# Designing a nanobody against a bacterial plasmid stabilization protein

The surface this nanobody covers on its target, a bacterial plasmid stabilization protein, consists of an N-terminal strand and the helices beside it, with hydrophobic side chains flanked by charged ones. The binder meets it mainly through CDR3.

Target sequence: MYEILLERQAEKDLKRLPPVIFARIISHLKGLAENPKPVGCRKIVGAEYDWRIRVGDYRIIYELDDKLHTVKVWRIKHRREAYR

Starting binder sequence: QVQLVESGGGLVQAGDSLRLSCAASGRTSSIYGVAWFRQAPGKEREFVAAIYLSSGSTYYADSVRGRFTISKDNAKNTVNLRMNSLKSEDTAIYYCAALTVPIYSRYLNFLIMDYWGQGTQVTVSS

This is the structural model for those sequences.
Amino acid sequence: MYEILLERQAEKDLKRLPPVIFARIISHLKGLAENPKPVGCRKIVGAEYDWRIRVGDYRIIYELDDKLHTVKVWRIKHRREAYR
Amino acid sequence: QVQLVESGGGLVQAGDSLRLSCAASGRTSSIYGVAWFRQAPGKEREFVAAIYLSSGSTYYADSVRGRFTISKDNAKNTVNLRMNSLKSEDTAIYYCAALTVPIYSRYLNFLIMDYWGQGTQVTVSS
């Protein structure tokens, strides 16, 4: 299994989520421990180790280290968060 | 898979101490963390305390910090919650829960947990 490390800002992002969205996000995070490149994942252009997956209107942004078997979760963002 | 059984609940007076135990069985090597939650009548289940078994790191809800202590007993394969200076507002069903996915977070919501015990009643009378 990969270890899932929630970085400080990702923890803050989680605290703001509605309960239904929180549950969906947690389910996807648990899935990353078994498969860090699920169907529909995308590598972020210009970031060598950064990835994202979509969960409804939200995105989980994470760094994957295949050597250490770690997934560092940086952000859980609403797609419209660019205006904030 | 993993089974959790709480014990140590009961009826006590305000100011008393009580020790809860959570015994784990089955695939206990898959447990990365254990937490205690509680639920008072008419309220939502709330976080009380947690311990990550490998690091020994502990976390507490603000309402119990300084009064409650979570610890592990590797010899007995149990996680214990020592509750000191009990108050009537501590009256609840106490549940232990296990996390079997290696998610490391200081934000501990009940929706993260994978396995639950049946609960043990703690009643604190005035």
């Amino acid at each position: 299994m990969y270890e899932i490390l929630l970085e400080r800002q990702a923890e803050k992002d989680l605290k703001r989520l509605p309960p239904v969205i929180f549950a969906r996000i947690i389910s996807h995070l648990k899935g990353l421990a078994e498969n860090p490149k699920p169907v529909g994942c995308r590598k972020i252009v210009g970031a060598e180790y950064d990835w994202r997956i979509r969960v409804g209107d939200y995105r989980i942004i994470y760094e994957l280290d295949d050597k250490l078997h770690t997934v560092k979760v940086w952000r859980i963002k609403h797609r419209r968060e660019a205006y904030r | 898979q993993v089974q959790l059984v709480e014990s140590g609940g009961g009826l006590v007076q305000a100011g008393d101490s009580l020790r809860l135990s959570c015994a784990a069985s089955g695939r206990t090597s898959s447990i990365y963390g254990v937490a205690w939650f509680r639920q008072a009548p008419g309220k939502e289940r709330e976080f009380v305390a947690a311990i990550y078994l490998s690091s020994g790191s502990t976390y507490y809800a603000d309402s119990v910090r300084g009064r409650f202590t979570i610890s592990k007993d590797n010899a007995k394969n149990t996680v214990n919650l020592r509750m000191n200076s009990l108050k009537s507002e501590d009256t609840a069903i106490y549940y232990c829960a296990a996390l079997t996915v290696p998610i490391y977070s200081r934000y501990l919501n009940f929706l993260i947990m994978d396995y639950w015990g049946q609960g043990t009643q703690v009643t604190v009378s005035s």

All structures and binding outcomes here are computed, and none is measured. Residues are numbered sequentially along each chain, not by an antibody scheme. Each design mutates the incumbent, the best binder so far, and is compared with it. Mutations are always the binder's, and lie in CDR3 unless noted.

## Design 1

Gain, loss or no change from N109H?

Result: A predicted gain, so H109 joins the incumbent. Both asparagine and histidine rest against target F22. The histidine ring may suit that aromatic neighbor better, though the contacts show no difference.

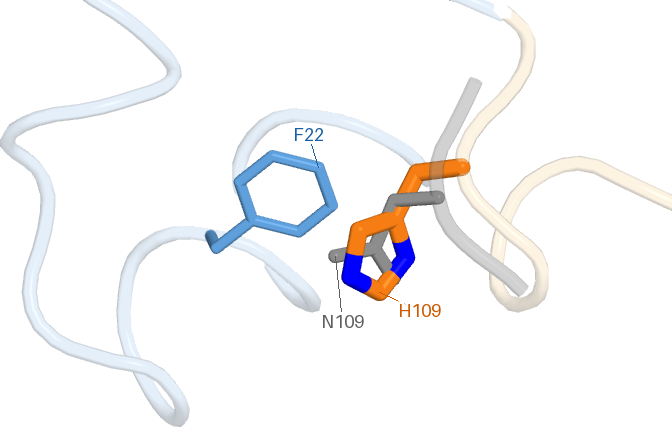
N109H beside target F22, with the old side chain gray, the new one orange and target residues blue. In every panel, a dashed line is a polar contact in that particular model; some don't hold up in repeat predictions, and the text doesn't count them.

## Design 2

Do S105M, R106E and I112M bring about stronger binding?

Result: No, predicted binding roughly matches the incumbent's, which stays. M105 loses serine's hydrogen bond to target E11. E106 gives up a salt bridge to E11 but removes a positive charge near target R8. M112 keeps isoleucine's contacts. Elsewhere, binder Y107 gains a backbone hydrogen bond to E11, and binder I103 leaves target L6. These changes may offset one another.

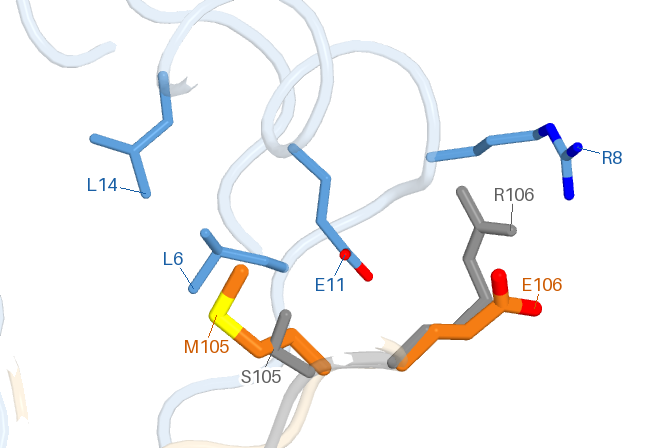
S105M and R106E with target L6, R8, E11 and L14.

## Design 3

Does the Y104E variant retain less affinity than the incumbent?

Result: Yes, it is predicted to retain far less. Y104 lies across target E3 and L5, while its backbone hydrogen-bonds to target I4 and L6 like a neighboring strand. Glutamate keeps those bonds but loses the packing and puts a negative charge beside E3. Both probably hurt.

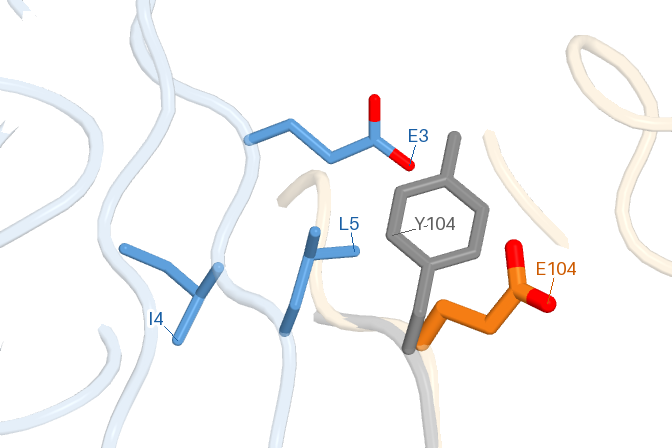
Y104E with target E3, I4 and L5.

## Design 4

Is P102L bad news for binding?

Result: Yes, very bad news in the prediction. P102 nestles among target M1, E3 and A33, with a backbone hydrogen bond to target I4. The leucine variant cannot be placed reliably. Proline's compact ring may both fit this corner and hold the loop in shape.

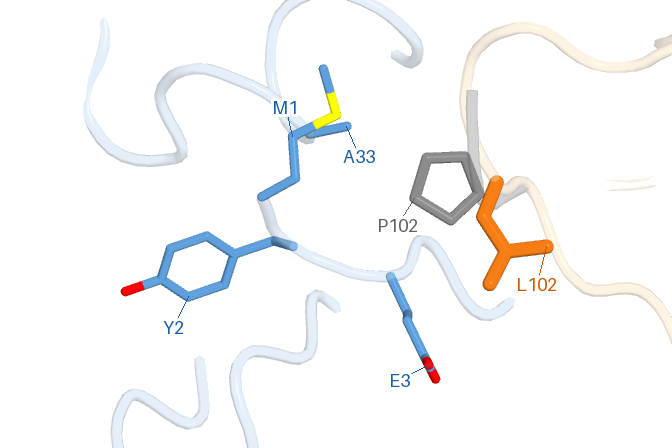
P102L with target M1, Y2, E3 and A33.

## Design 5

Does the binder bind better with Y32F, Y104V and L111E?

Result: No, it is predicted to bind worse. Position 32, in CDR1, only grazes the target before and after. V104 keeps tyrosine's partners with a smaller side chain, and E111 sets a charge against target F22 where leucine lay. Either could be costly, but the mutations cannot be separated.

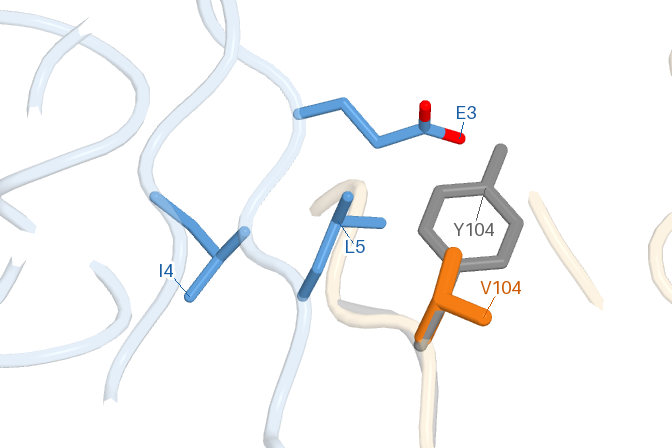
Y104V with target E3, I4 and L5.

## Design 6

What happens to affinity when V101T, S105T and M113F are introduced?

Result: Predicted affinity rises, and all three join the incumbent. T101 still rests on target K30, which position 113 still only brushes. T105 keeps serine's contacts with target L6 and E11, including the hydrogen bond to E11.

Elsewhere, binder Y107 gains contact with target L14, while binder L111 reaches target A23 and forms a backbone hydrogen bond to K30. Binder R106 loses its salt bridge. The loop may sit more snugly, but no single mutation can take the credit.

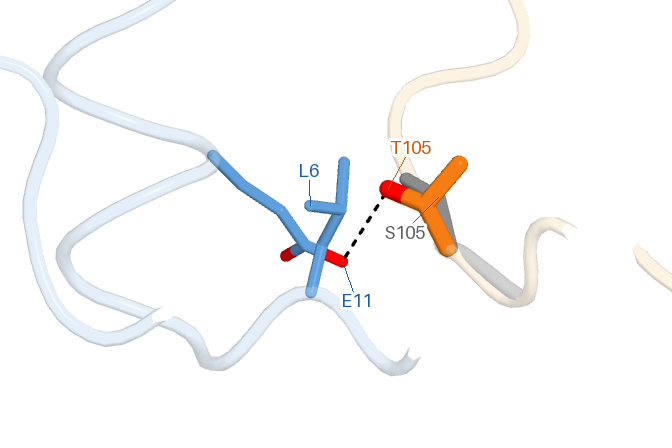
S105T with target L6 and E11.

## Design 7

Gain, loss or no change from I112A?

Result: A predicted loss. Alanine keeps the backbone hydrogen bond to target K30 but no longer reaches target I26. Binder I103 also leaves target L6, and binder L111 loses its bond to K30, suggesting that hydrophobic bulk at 112 supports its neighbors.

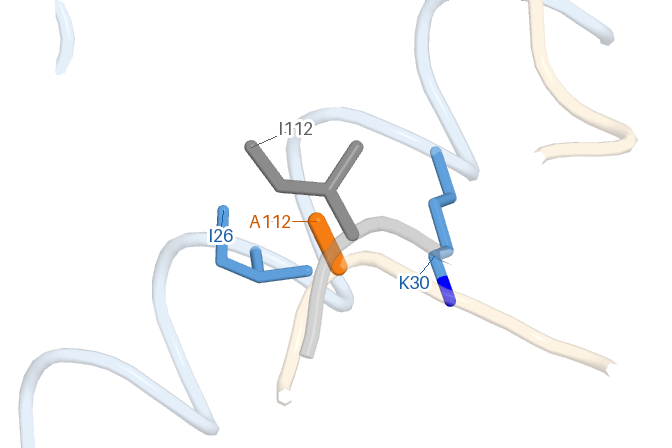
I112A with target I26 and K30.

## Design 8

Do I103L, Y104R and T105S bring about stronger binding?

Result: No, predicted binding is about level, so the incumbent stays. L103 holds target I4 and L6 but leaves K30. R104 keeps the backbone pairing and target L5, but not E3. S105 touches only target L6, and binder L111 loses target A23 and K30. New contacts may compensate: binder Y32 hydrogen-bonds to target E3, and binder R106 leans on target E11.

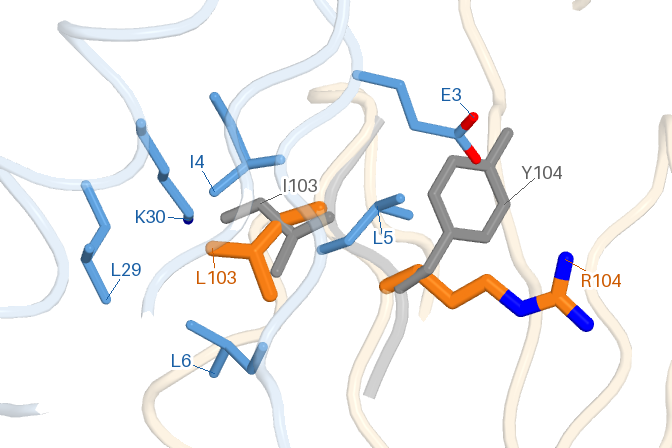
Y104R and I103L with target E3, I4, L5, L6, L29 and K30.

## Design 9

Does the T105A variant retain less affinity than the incumbent?

Result: Yes, it retains less in the model. Alanine still touches target L6 and E11 but lacks the hydroxyl that bonds to E11. Binder Y107 gains a backbone hydrogen bond to E11 yet loses its packing against target E11, L14 and F22. Threonine probably helps seat this stretch of loop.

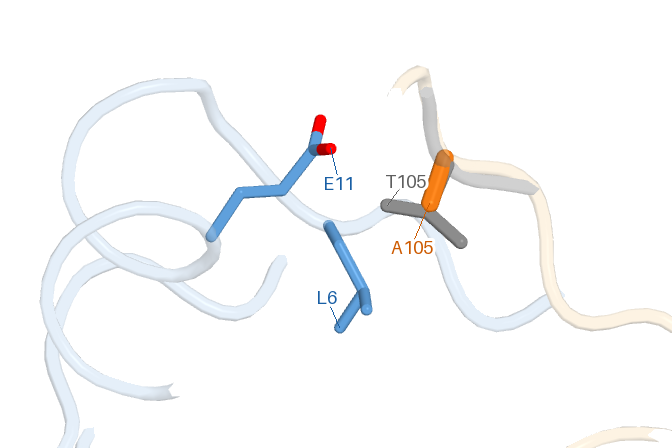
T105A with target L6 and E11.

## Design 10

Are Y104I, T105W and R106N bad news for binding?

Result: Yes, predicted binding is far weaker. I104 loses the backbone hydrogen bond to target L6. W105 extends to target L14, F22 and I26, but neither it nor N106 hydrogen-bonds to target E11 as the old residues did. Binder I103 and Y107 also lose contacts. Tryptophan may crowd the site, though the blame could be shared.

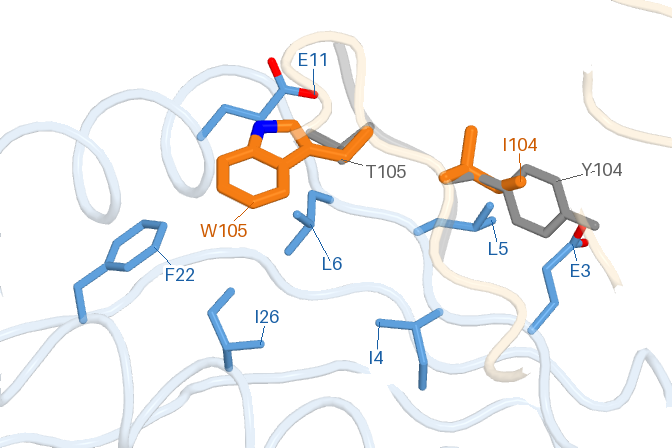
T105W and Y104I with target E3, I4, L5, L6, E11, F22 and I26.

## Design 11

Does the binder bind better with I103G?

Result: No, it is predicted to bind far worse, and its placement becomes uncertain. I103 spans target I4, L6 and K30. Glycine removes that side chain and adds flexibility, probably depriving the loop of a hydrophobic anchor.

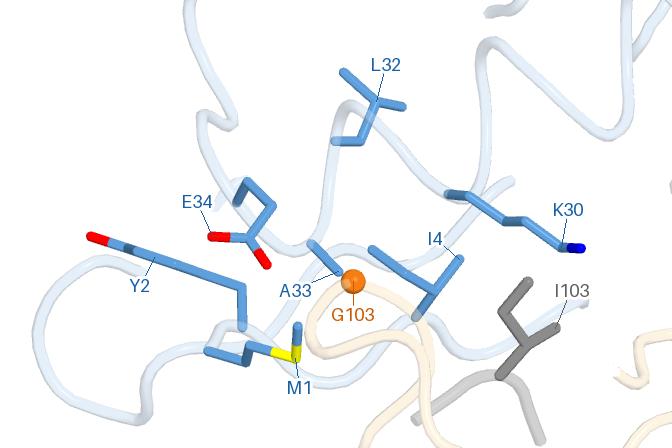
I103G, laid onto the incumbent's pose, with target residues including I4, K30 and A33.

## Design 12

What happens to affinity when P102F, L111F and I112M are introduced?

Result: Predicted affinity falls. F102 loses proline's contact with target M1 and A33. F111 adds target I26, while M112 keeps I26 but loses the backbone hydrogen bond to target K30. Binder I103 and Y104 also shed contacts. A poor fit at 102 would agree with P102L, but is not isolated here.

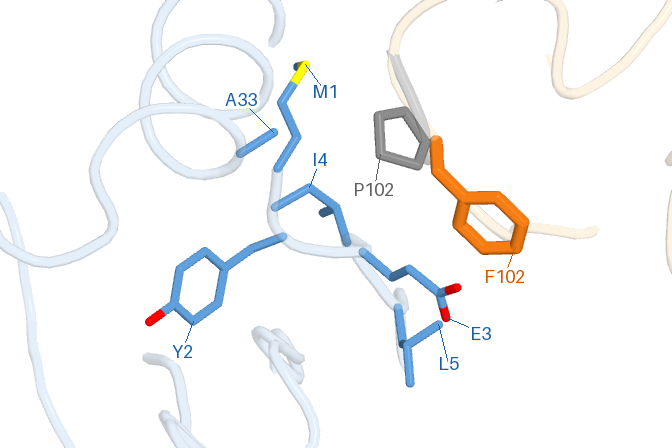
P102F with target M1, Y2, E3, I4, L5 and A33.

## Design 13

Gain, loss or no change from P102R, I103A and Y107Q?

Result: A large predicted loss, with no dependable model of the complex. The mutations replace two residues lying along the target's strand, plus the ring that covers target E11, L14, K15 and F22. Too much hydrophobic contact probably disappears at once.

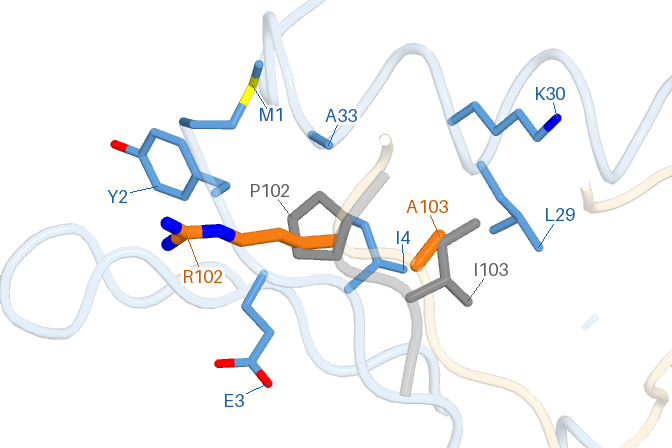
P102R and I103A with target residues including M1, I4, K30 and A33.

## Design 14

Do Y32F, I103N and Y107L bring about stronger binding?

Result: No, predicted binding weakens sharply, and the binder's position is unresolved. Y32, in CDR1, is peripheral in the incumbent. Likelier causes are polar asparagine facing target I4 and L6, and the loss of tyrosine's broad ring from the target's helices.

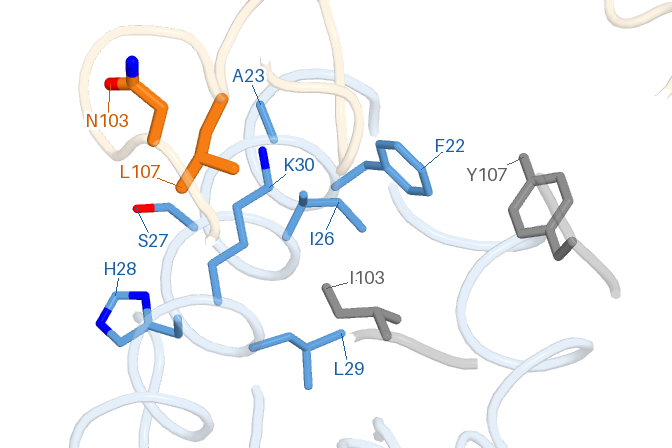
Y107L and I103N, laid onto the incumbent's pose, with target residues including F22, I26 and K30.

## Design 15

Does the variant with Y104R, L111E and D114Y retain less affinity?

Result: Yes, far less is predicted. R104 gains a salt bridge to target E3, but Y114 forfeits one to target K30. E111 keeps target F22 while losing A23 and the backbone bond to K30, and binder I103 leaves K30 too. Since Design 8 tolerates R104, the other two mutations are the stronger suspects.

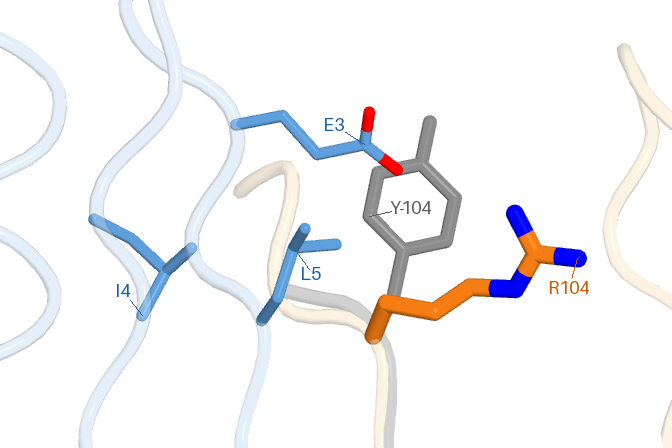
Y104R with target E3, I4 and L5.

## Design 16

Is T105Y bad news for binding?

Result: Yes, predicted binding drops steeply. Tyrosine reaches target L14 and F22 but loses the hydrogen bond to target E11. Despite some new contacts nearby, binder P102 leaves target A33, binder I103 leaves target L6, and binder Y104 loses its backbone bond to L6. The ring seems to pry the loop from the strand.

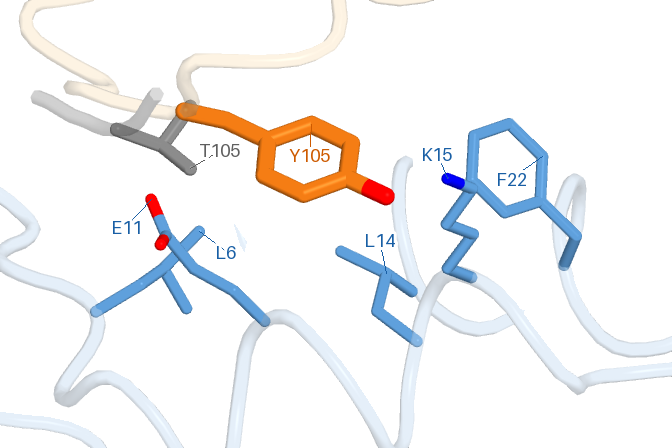
T105Y with target L6, E11, L14, K15 and F22.

## What this target wants from a binder

The best binder overall is Design 6, carrying V101T, S105T, N109H and M113F. It is predicted to bind far better than the starting nanobody, with a confidently modelled interface.

Final binder sequence: QVQLVESGGGLVQAGDSLRLSCAASGRTSSIYGVAWFRQAPGKEREFVAAIYLSSGSTYYADSVRGRFTISKDNAKNTVNLRMNSLKSEDTAIYYCAALTTPIYTRYLHFLIFDYWGQGTQVTVSS

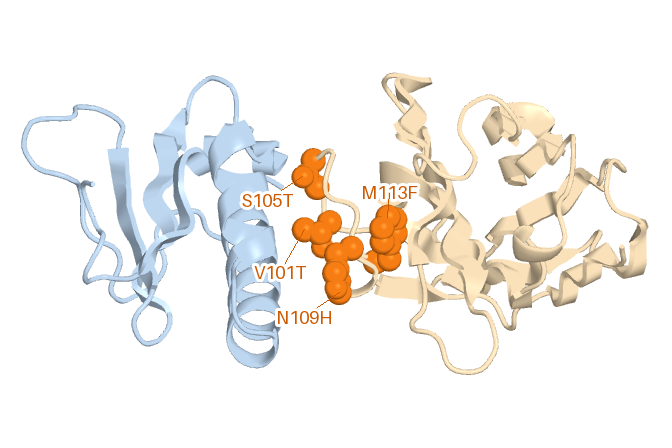
The final complex, target pale blue and binder pale orange, with side chains that differ from the start as orange spheres.

The predictions favor a CDR3 whose backbone pairs with target I4 and L6. Along that stretch, they favor proline at binder 102, a branched hydrophobic residue at 103, and tyrosine at 104, although arginine is tolerated there in one combination. At 105 they favor a small hydroxyl-bearing side chain facing target E11, with methionine also tolerated alongside other mutations.

Over the target's helices, they favor binder H109 against F22 and hydrophobic bulk at 112 against I26. Binder Y107, L111 and D114, the last pairing with target K30, also look worth keeping, though they are only changed in combinations.

The predictions disfavor bulky replacements at binder 102, tiny or polar residues at 103, negative charge at 104 and probably 111, large rings at 105, and alanine at 105 or 112. Extra contacts appear to offer little when they cost the loop its pairing with the target's strand.